Substitutions in a nanobody against a SpoIIAA-like protein

The target is a SpoIIAA-like protein from Pseudomonadota: MIAILPAPPHLAAFRFDGLLSGEDFDVCVGEVERRLATQPRINLFCDMTRHGGITLDALAKDMRYAFGHFGELGRYARCAIVTDRPWIAAIAGVEDAMLSHTEMRCFAPAQREAAMAWAREVPSGPR

The starting nanobody, numbered sequentially, was: QVQLQESGGGLVQAGGSLRLSCAASGRTDGLEAMAWFRQTPGKEREFVAAIDWGDDYKLYADSVKGRLTISRGNAKNTVSLQMNVLKPDDTAVYYCAAFIDEDNRIKFYWGQGTQVTVSS

All structures and effects on binding described here are computed predictions, not measurements.

Trial 1 changed Y to N at position 57 in CDR2 and I to L at position 106 in CDR3. Y57 had rested on target R85 and W87, and I106 on target P86, A90 and C106. Against the starting design, the predicted outcome was a large loss. The variant could not be placed reliably, leaving no contacts to explain the result, and the starting design remained the working design.

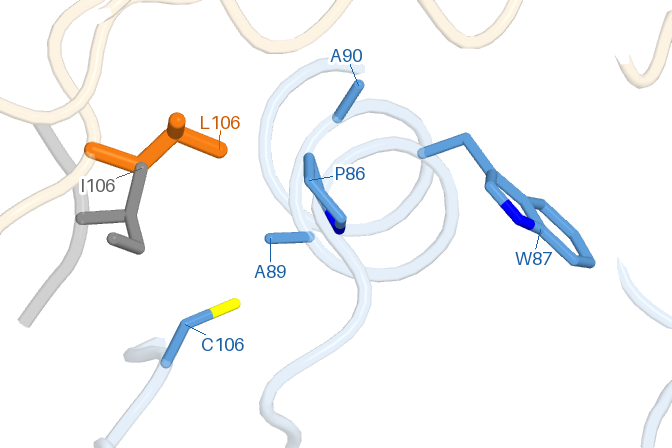
I to L at position 106 near target P86, A90 and C106, with the old side chain gray, the new one orange and the target blue. Only one of the repeated predictions is pictured each time, with dashes for its possible hydrogen bonds; the discussion ignores those that don't recur across predictions.

Trial 2 changed N to F at position 104 and I to N at position 106, both in CDR3. N104 had hydrogen-bonded to target Q111, and I106 had lain against target P86, A90 and C106. Predicted binding moved in neither direction, and the pair was dropped. F104 lay on target F107 and Q111, while N106 gave up target P86 and A90 but hydrogen-bonded to the backbone of target C106. Gains and losses may have cancelled.

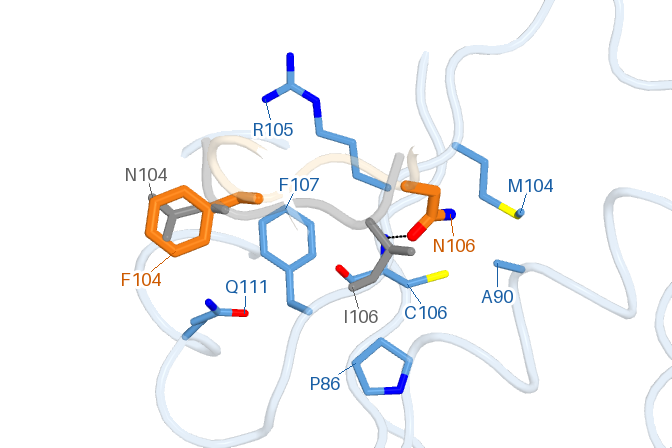
N to F at position 104 and I to N at position 106, with target P86, A90, C106, F107 and Q111.

Trial 3 combined D to L at position 101 in CDR3 with N to F at position 104. D101 had only grazed target Q111, the hydrogen-bond partner of N104. The variant appeared to bind more strongly in the model and became the working design. The nanobody shifted, and framework F47 lost its hydrogen bond to target E95. L101 just brushed target C106, but F104 settled on target R105 and F107 and made a backbone-to-backbone hydrogen bond with target C106. This fit along the target's strand plausibly helped, although neither substitution was tested alone.

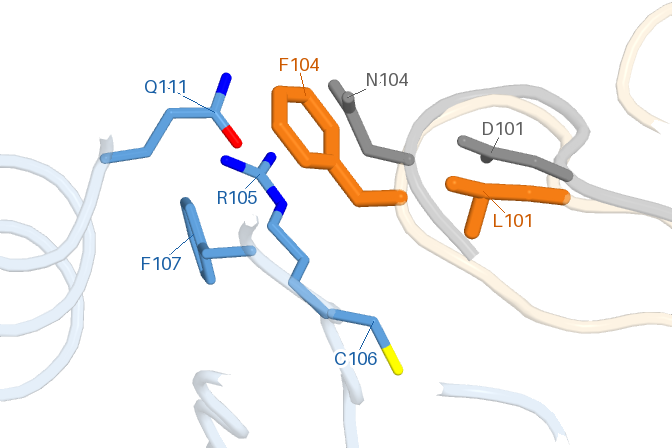
D to L at position 101 and N to F at position 104 near target R105, C106 and F107, with the old binder laid onto the new pose.

Trial 4 changed D to G at position 55 and L to V at position 59, both in CDR2. D55 had formed a salt bridge with target R85, and L59 had touched target L56 and W87. The computed result was a loss, so the working design stood. G55 made no lasting contact, and the shorter V59 reached only target W87. Either the missing charge pair or the reduced hydrophobic contact could be responsible.

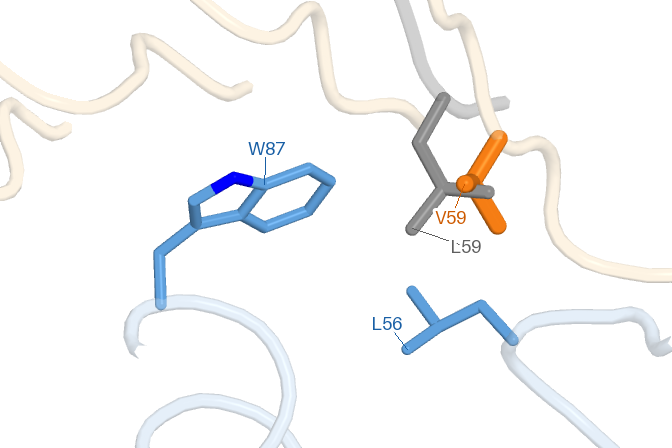
L to V at position 59, with target L56 and W87.

Trial 5 changed D to F at position 52 in CDR2 and F to D at position 104. D52 had paired with the charge of target R85 and both touched and hydrogen-bonded to target W87, while F104 had lain along target R105 to F107. Predicted binding went sharply downward, and both were discarded. No dependable pose emerged. Phenylalanine cannot replace a carboxylate's polar bonds, and aspartate offers little surface for packing, so either could have hurt.

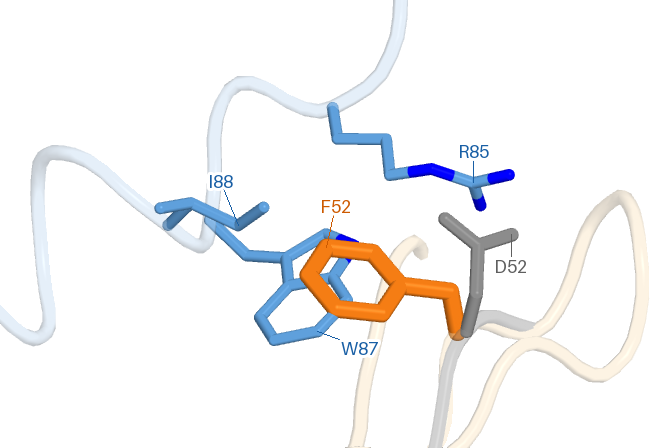
D to F at position 52 near target R85 and W87, with the variant laid onto the earlier design's pose.

Trial 6 changed R to K at position 105 and F to P at position 108, both in CDR3. The binder's R105 had been in marginal contact with target M104, and F108 had leaned on target A90. The model suggested that this variant bound far more strongly, and it became the working design. K105 hydrogen-bonded to the backbone of target M104, while P108 had no consistent partner. The new bond may have secured CDR3 against the strand and proline may have stiffened the loop, but the contacts alone hardly explain so large a gain.

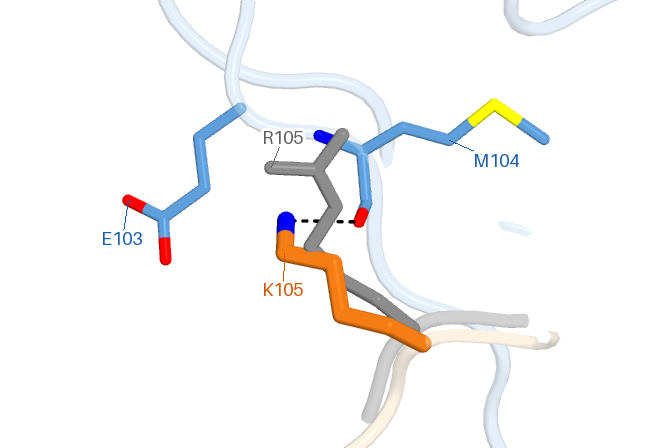
R to K at position 105, with target E103 and M104.

Trial 7 changed E to Q at position 32 in CDR1 and Y to Q at position 57. E32 had touched target P86, and Y57 target R85 and W87. The predicted outcome was a gain, and both were carried forward. Q32 contacted target W87 as well as P86, Q57 moved to target L56, and L59 added contact with target D57. A neutral amide may sit more comfortably than a charge against the proline and tryptophan rings. Tyrosine at 57 was evidently dispensable here.

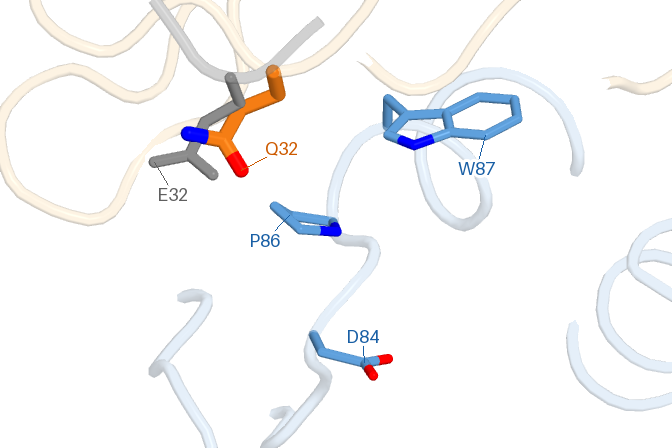
E to Q at position 32, with target D84, P86 and W87.

Trial 8 changed I to M at position 106 and P to R at position 108. I106 had by then been nestled against target P86, W87 and A90, and P108 had no regular contact. Computed binding stayed about level, and neither was kept. M106 lost target A90, while R108 hydrogen-bonded to that residue's backbone, possibly an even trade.

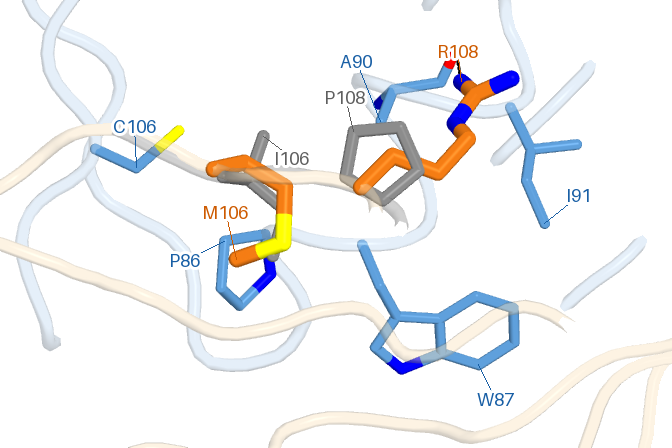
I to M at position 106 and P to R at position 108, with target P86, W87 and A90.

Trial 9 changed A to R at position 33 in CDR1 and L to V at position 59. A33 had sat against target W87, and L59 against target L56, D57 and W87. The variant was predicted to bind far less strongly than the working design and was set aside. Its placement was uncertain. Valine at 59 had still allowed a pose in trial 4, which suggests that arginine crowded the tryptophan, though the background differed.

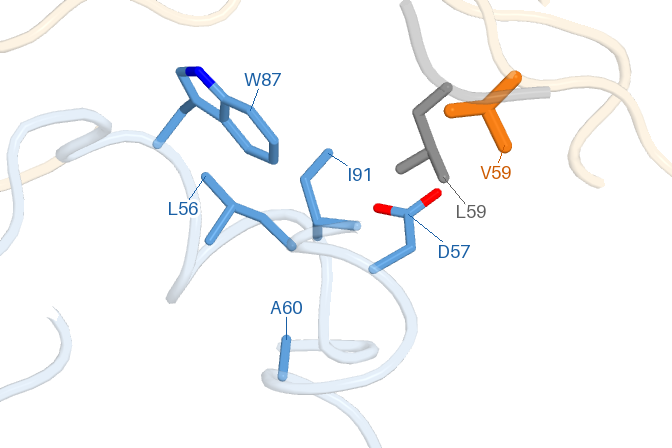
L to V at position 59, with target L56, D57 and W87.

Trial 10 changed D to E at position 29 in CDR1 and P to R at position 108. Neither old residue had steadily touched the target. The computed outcome was a wash, leaving the working design unchanged. E29 stayed clear of the interface, and R108 again bonded to the backbone of target A90. That bond apparently offered no net advantage over proline, which was itself replaceable.

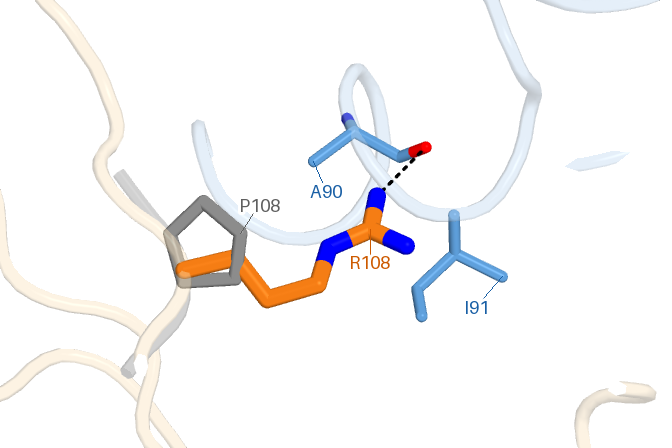
P to R at position 108, with target A90 and I91.

Trial 11 changed D to L at position 52 and K to M at position 105. D52 had bonded to target R85 and W87, and K105 to the backbone of target M104. Predicted binding fell steeply, and the pair was rejected. The model found no convincing arrangement. Both substitutions removed the charged groups suited to those bonds, a likely cause whose shares cannot be separated.

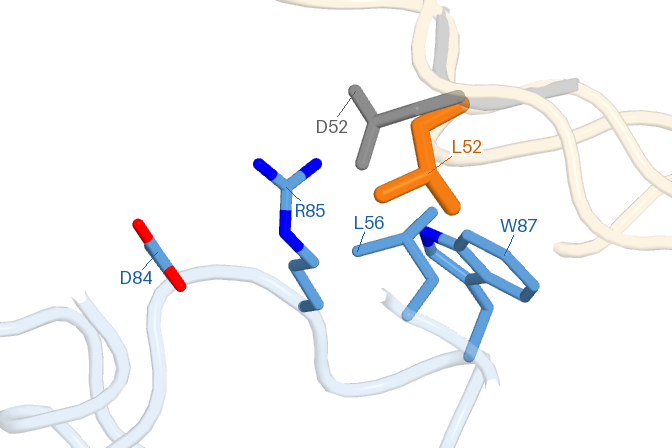
D to L at position 52 near target R85 and W87, with the variant laid onto the earlier design's pose.

Trial 12 changed L to E at position 59 and F to W at position 104. L59 had contacted target L56, D57 and W87, and F104 target R105 to F107. The variant looked far weaker in the model and was not kept. E59 touched target T55, L56 and W87 and hydrogen-bonded to the L56 backbone. W104 still met target R105 and F107 but lacked the backbone bond to target C106. The larger ring may have displaced the loop, and burying a charge beside hydrophobic residues may have cost more than the new bond returned.

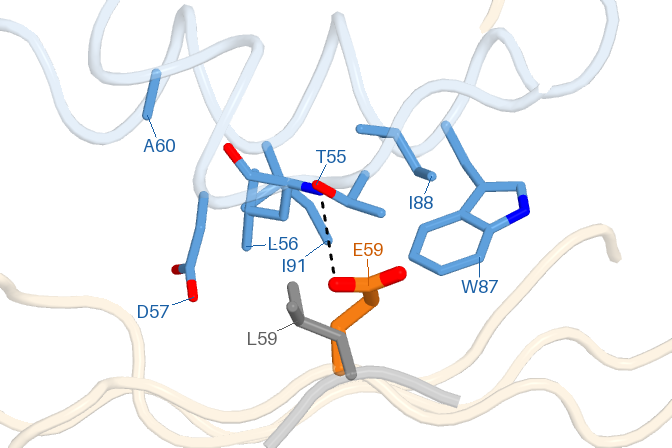
L to E at position 59, with target T55, L56, D57 and W87.

Trial 13 changed D to N at position 52 and L to F at position 59. D52 had engaged target R85 and W87, and L59 target L56, D57 and W87. The predicted outcome was a large loss, and the working design stayed. In a shifted pose, N52 hydrogen-bonded to target W87 and the backbone of target D84, and F59 lay on target R85 and W87. Neither position 52 nor D55 retained a salt bridge to target R85, suggesting that hydrogen bonds were a poor replacement for charge pairing, although the bulkier F59 may also have contributed.

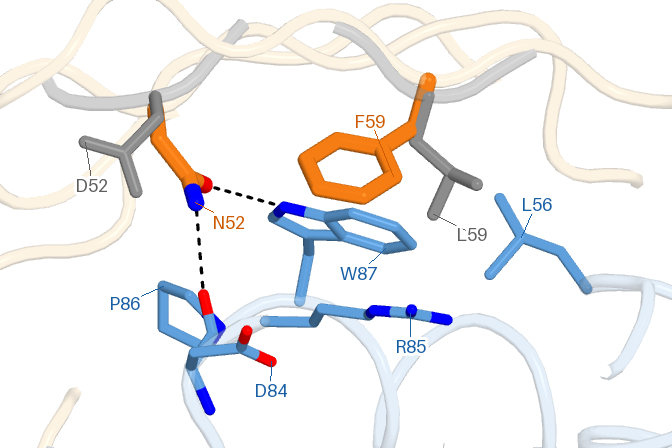
D to N at position 52 and L to F at position 59 near target D84, R85 and W87, with the old binder laid onto the new pose.

Trial 14 changed F to M at position 99 in CDR3 and F to E at position 104. F99 had covered target W87, A90 and I91, and F104 target R105 and F107. Computed binding dropped heavily, and both were abandoned. No trustworthy complex was obtained. Losing the flat rings probably weakened packing on the target's helix, its strand or both.

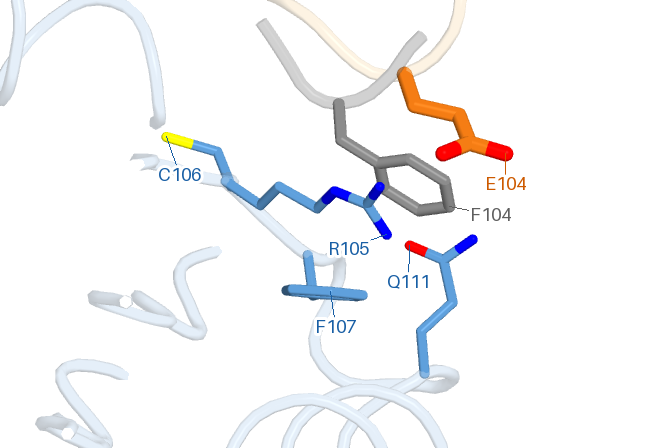
F to E at position 104 near target R105, C106 and F107, with the variant laid onto the earlier design's pose.

Trial 15 changed L to K at position 59 and F to D at position 104. L59 had rested on target L56, D57 and W87, and F104 on target R105 and F107. The variant was expected to bind much less strongly and was discarded. Its pose was unresolved. Although each new charge had an opposite one nearby, in target D57 and R105, these sites seem to favor hydrophobic packing.

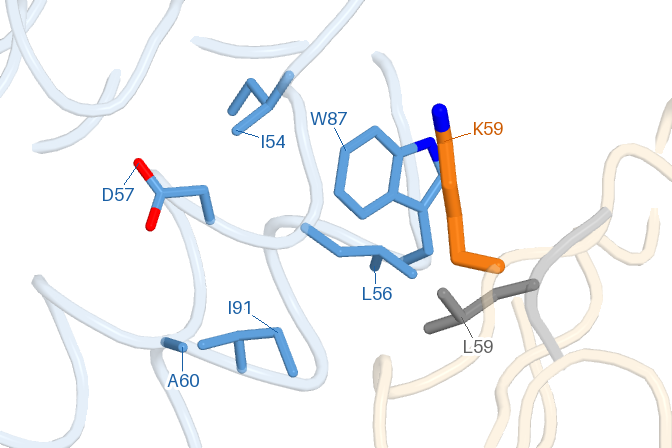
L to K at position 59, with target L56, D57 and W87.

Trial 16 changed A to N at position 33 and F to L at position 99. Both old residues had touched target W87, with F99 also reaching target A90 and I91. The computed outcome was a large loss, so neither was adopted. The nanobody had no clear docking position. Asparagine may have been too large or polar beside the tryptophan, and leucine may have covered the helix less well than a ring.

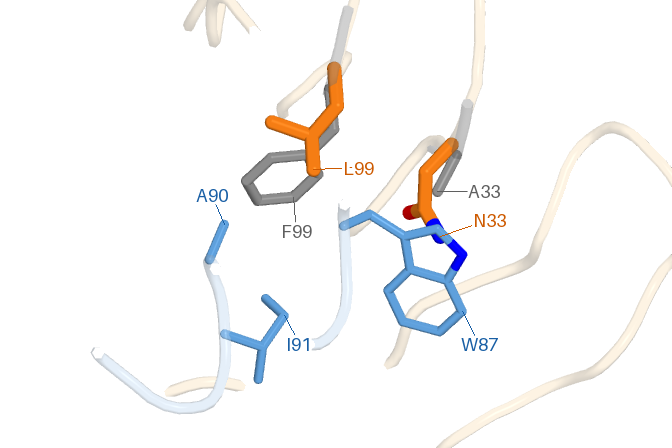
A to N at position 33 and F to L at position 99 near target W87, A90 and I91, with the variant laid onto the earlier design's pose.

Trial 17 changed K to L at position 58 in CDR2 and F to Y at position 99. K58 had only skimmed target L56, while F99 had packed against target W87, A90 and I91. Predicted binding held roughly steady, and the working design was retained. L58 remained peripheral, and Y99 kept the same partners. Set beside the methionine and leucine variants, this suggests that an aromatic ring matters at 99.

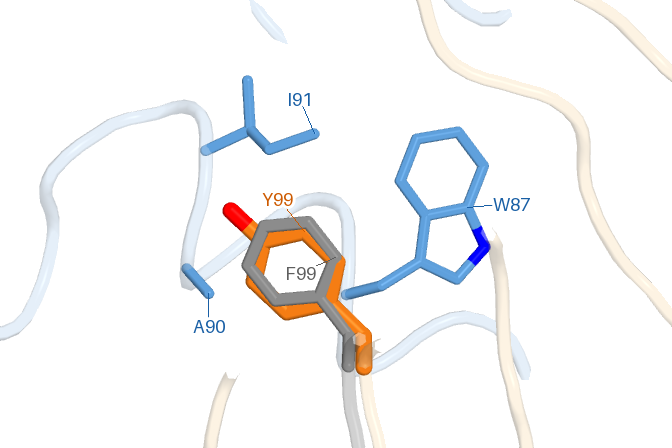
F to Y at position 99, with target W87, A90 and I91.

Trial 18 changed D to E at position 52 and F to W at position 104. D52 had bonded to target R85 and W87, and F104 to the backbone of target C106. The variant was predicted to bind far more weakly and was dropped. E52 kept the salt bridge and hydrogen bond, but the pose shifted, W104 again lacked the backbone bond, and F99 and I106 both left target W87. Preserving charge and aromatic character was apparently insufficient when the side chains grew.

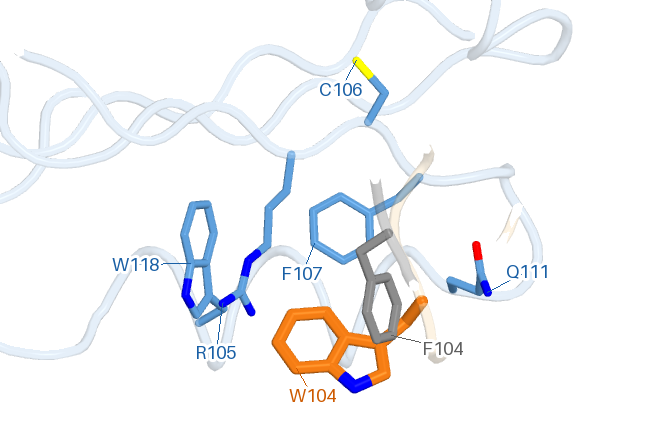
F to W at position 104, with target R105, C106 and F107.

The best design overall was the working design from trial 7, predicted to bind far better than the start, with a confidently modelled interface. It carried Q32, Q57, L101, F104, K105 and P108, in this sequence: QVQLQESGGGLVQAGGSLRLSCAASGRTDGLQAMAWFRQTPGKEREFVAAIDWGDDQKLYADSVKGRLTISRGNAKNTVSLQMNVLKPDDTAVYYCAAFILEDFKIKPYWGQGTQVTVSS

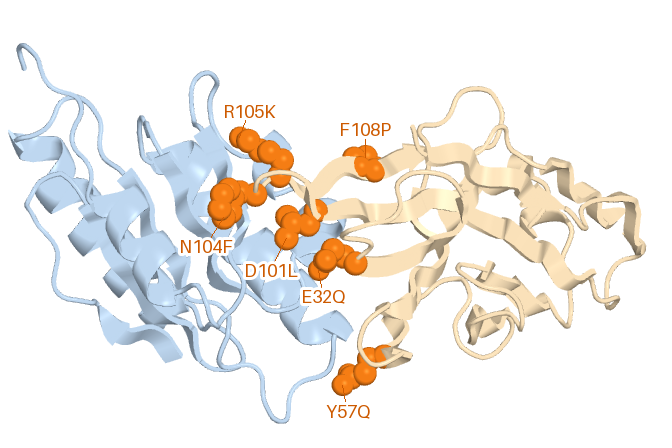
The final complex, with the target pale blue, the binder pale orange and the side chains that differ from the start as orange spheres.

The predictions favor a binder that surrounds target W87 and runs CDR3 along the target strand from M104 to F107. Around the tryptophan, they favor small residues such as A33 and A50, neutral Q32, leucine at 59, and phenylalanine or tyrosine at 99, with I106 covering target P86 and A90. Target R85 is best met by the acidic D52 and D55, with D52 also hydrogen-bonding to the tryptophan. Along the strand, they favor phenylalanine at 104 and lysine at 105, each bonded to the target's backbone. Binder positions 29, 58, 106 and 108 showed some tolerance.

The predictions argue against enlarging A33, replacing D52 even conservatively, changing the size or charge of L59, removing the ring at 99, or placing an acid or tryptophan at 104. Because every substitution came with a partner, these preferences remain inferences from paired changes.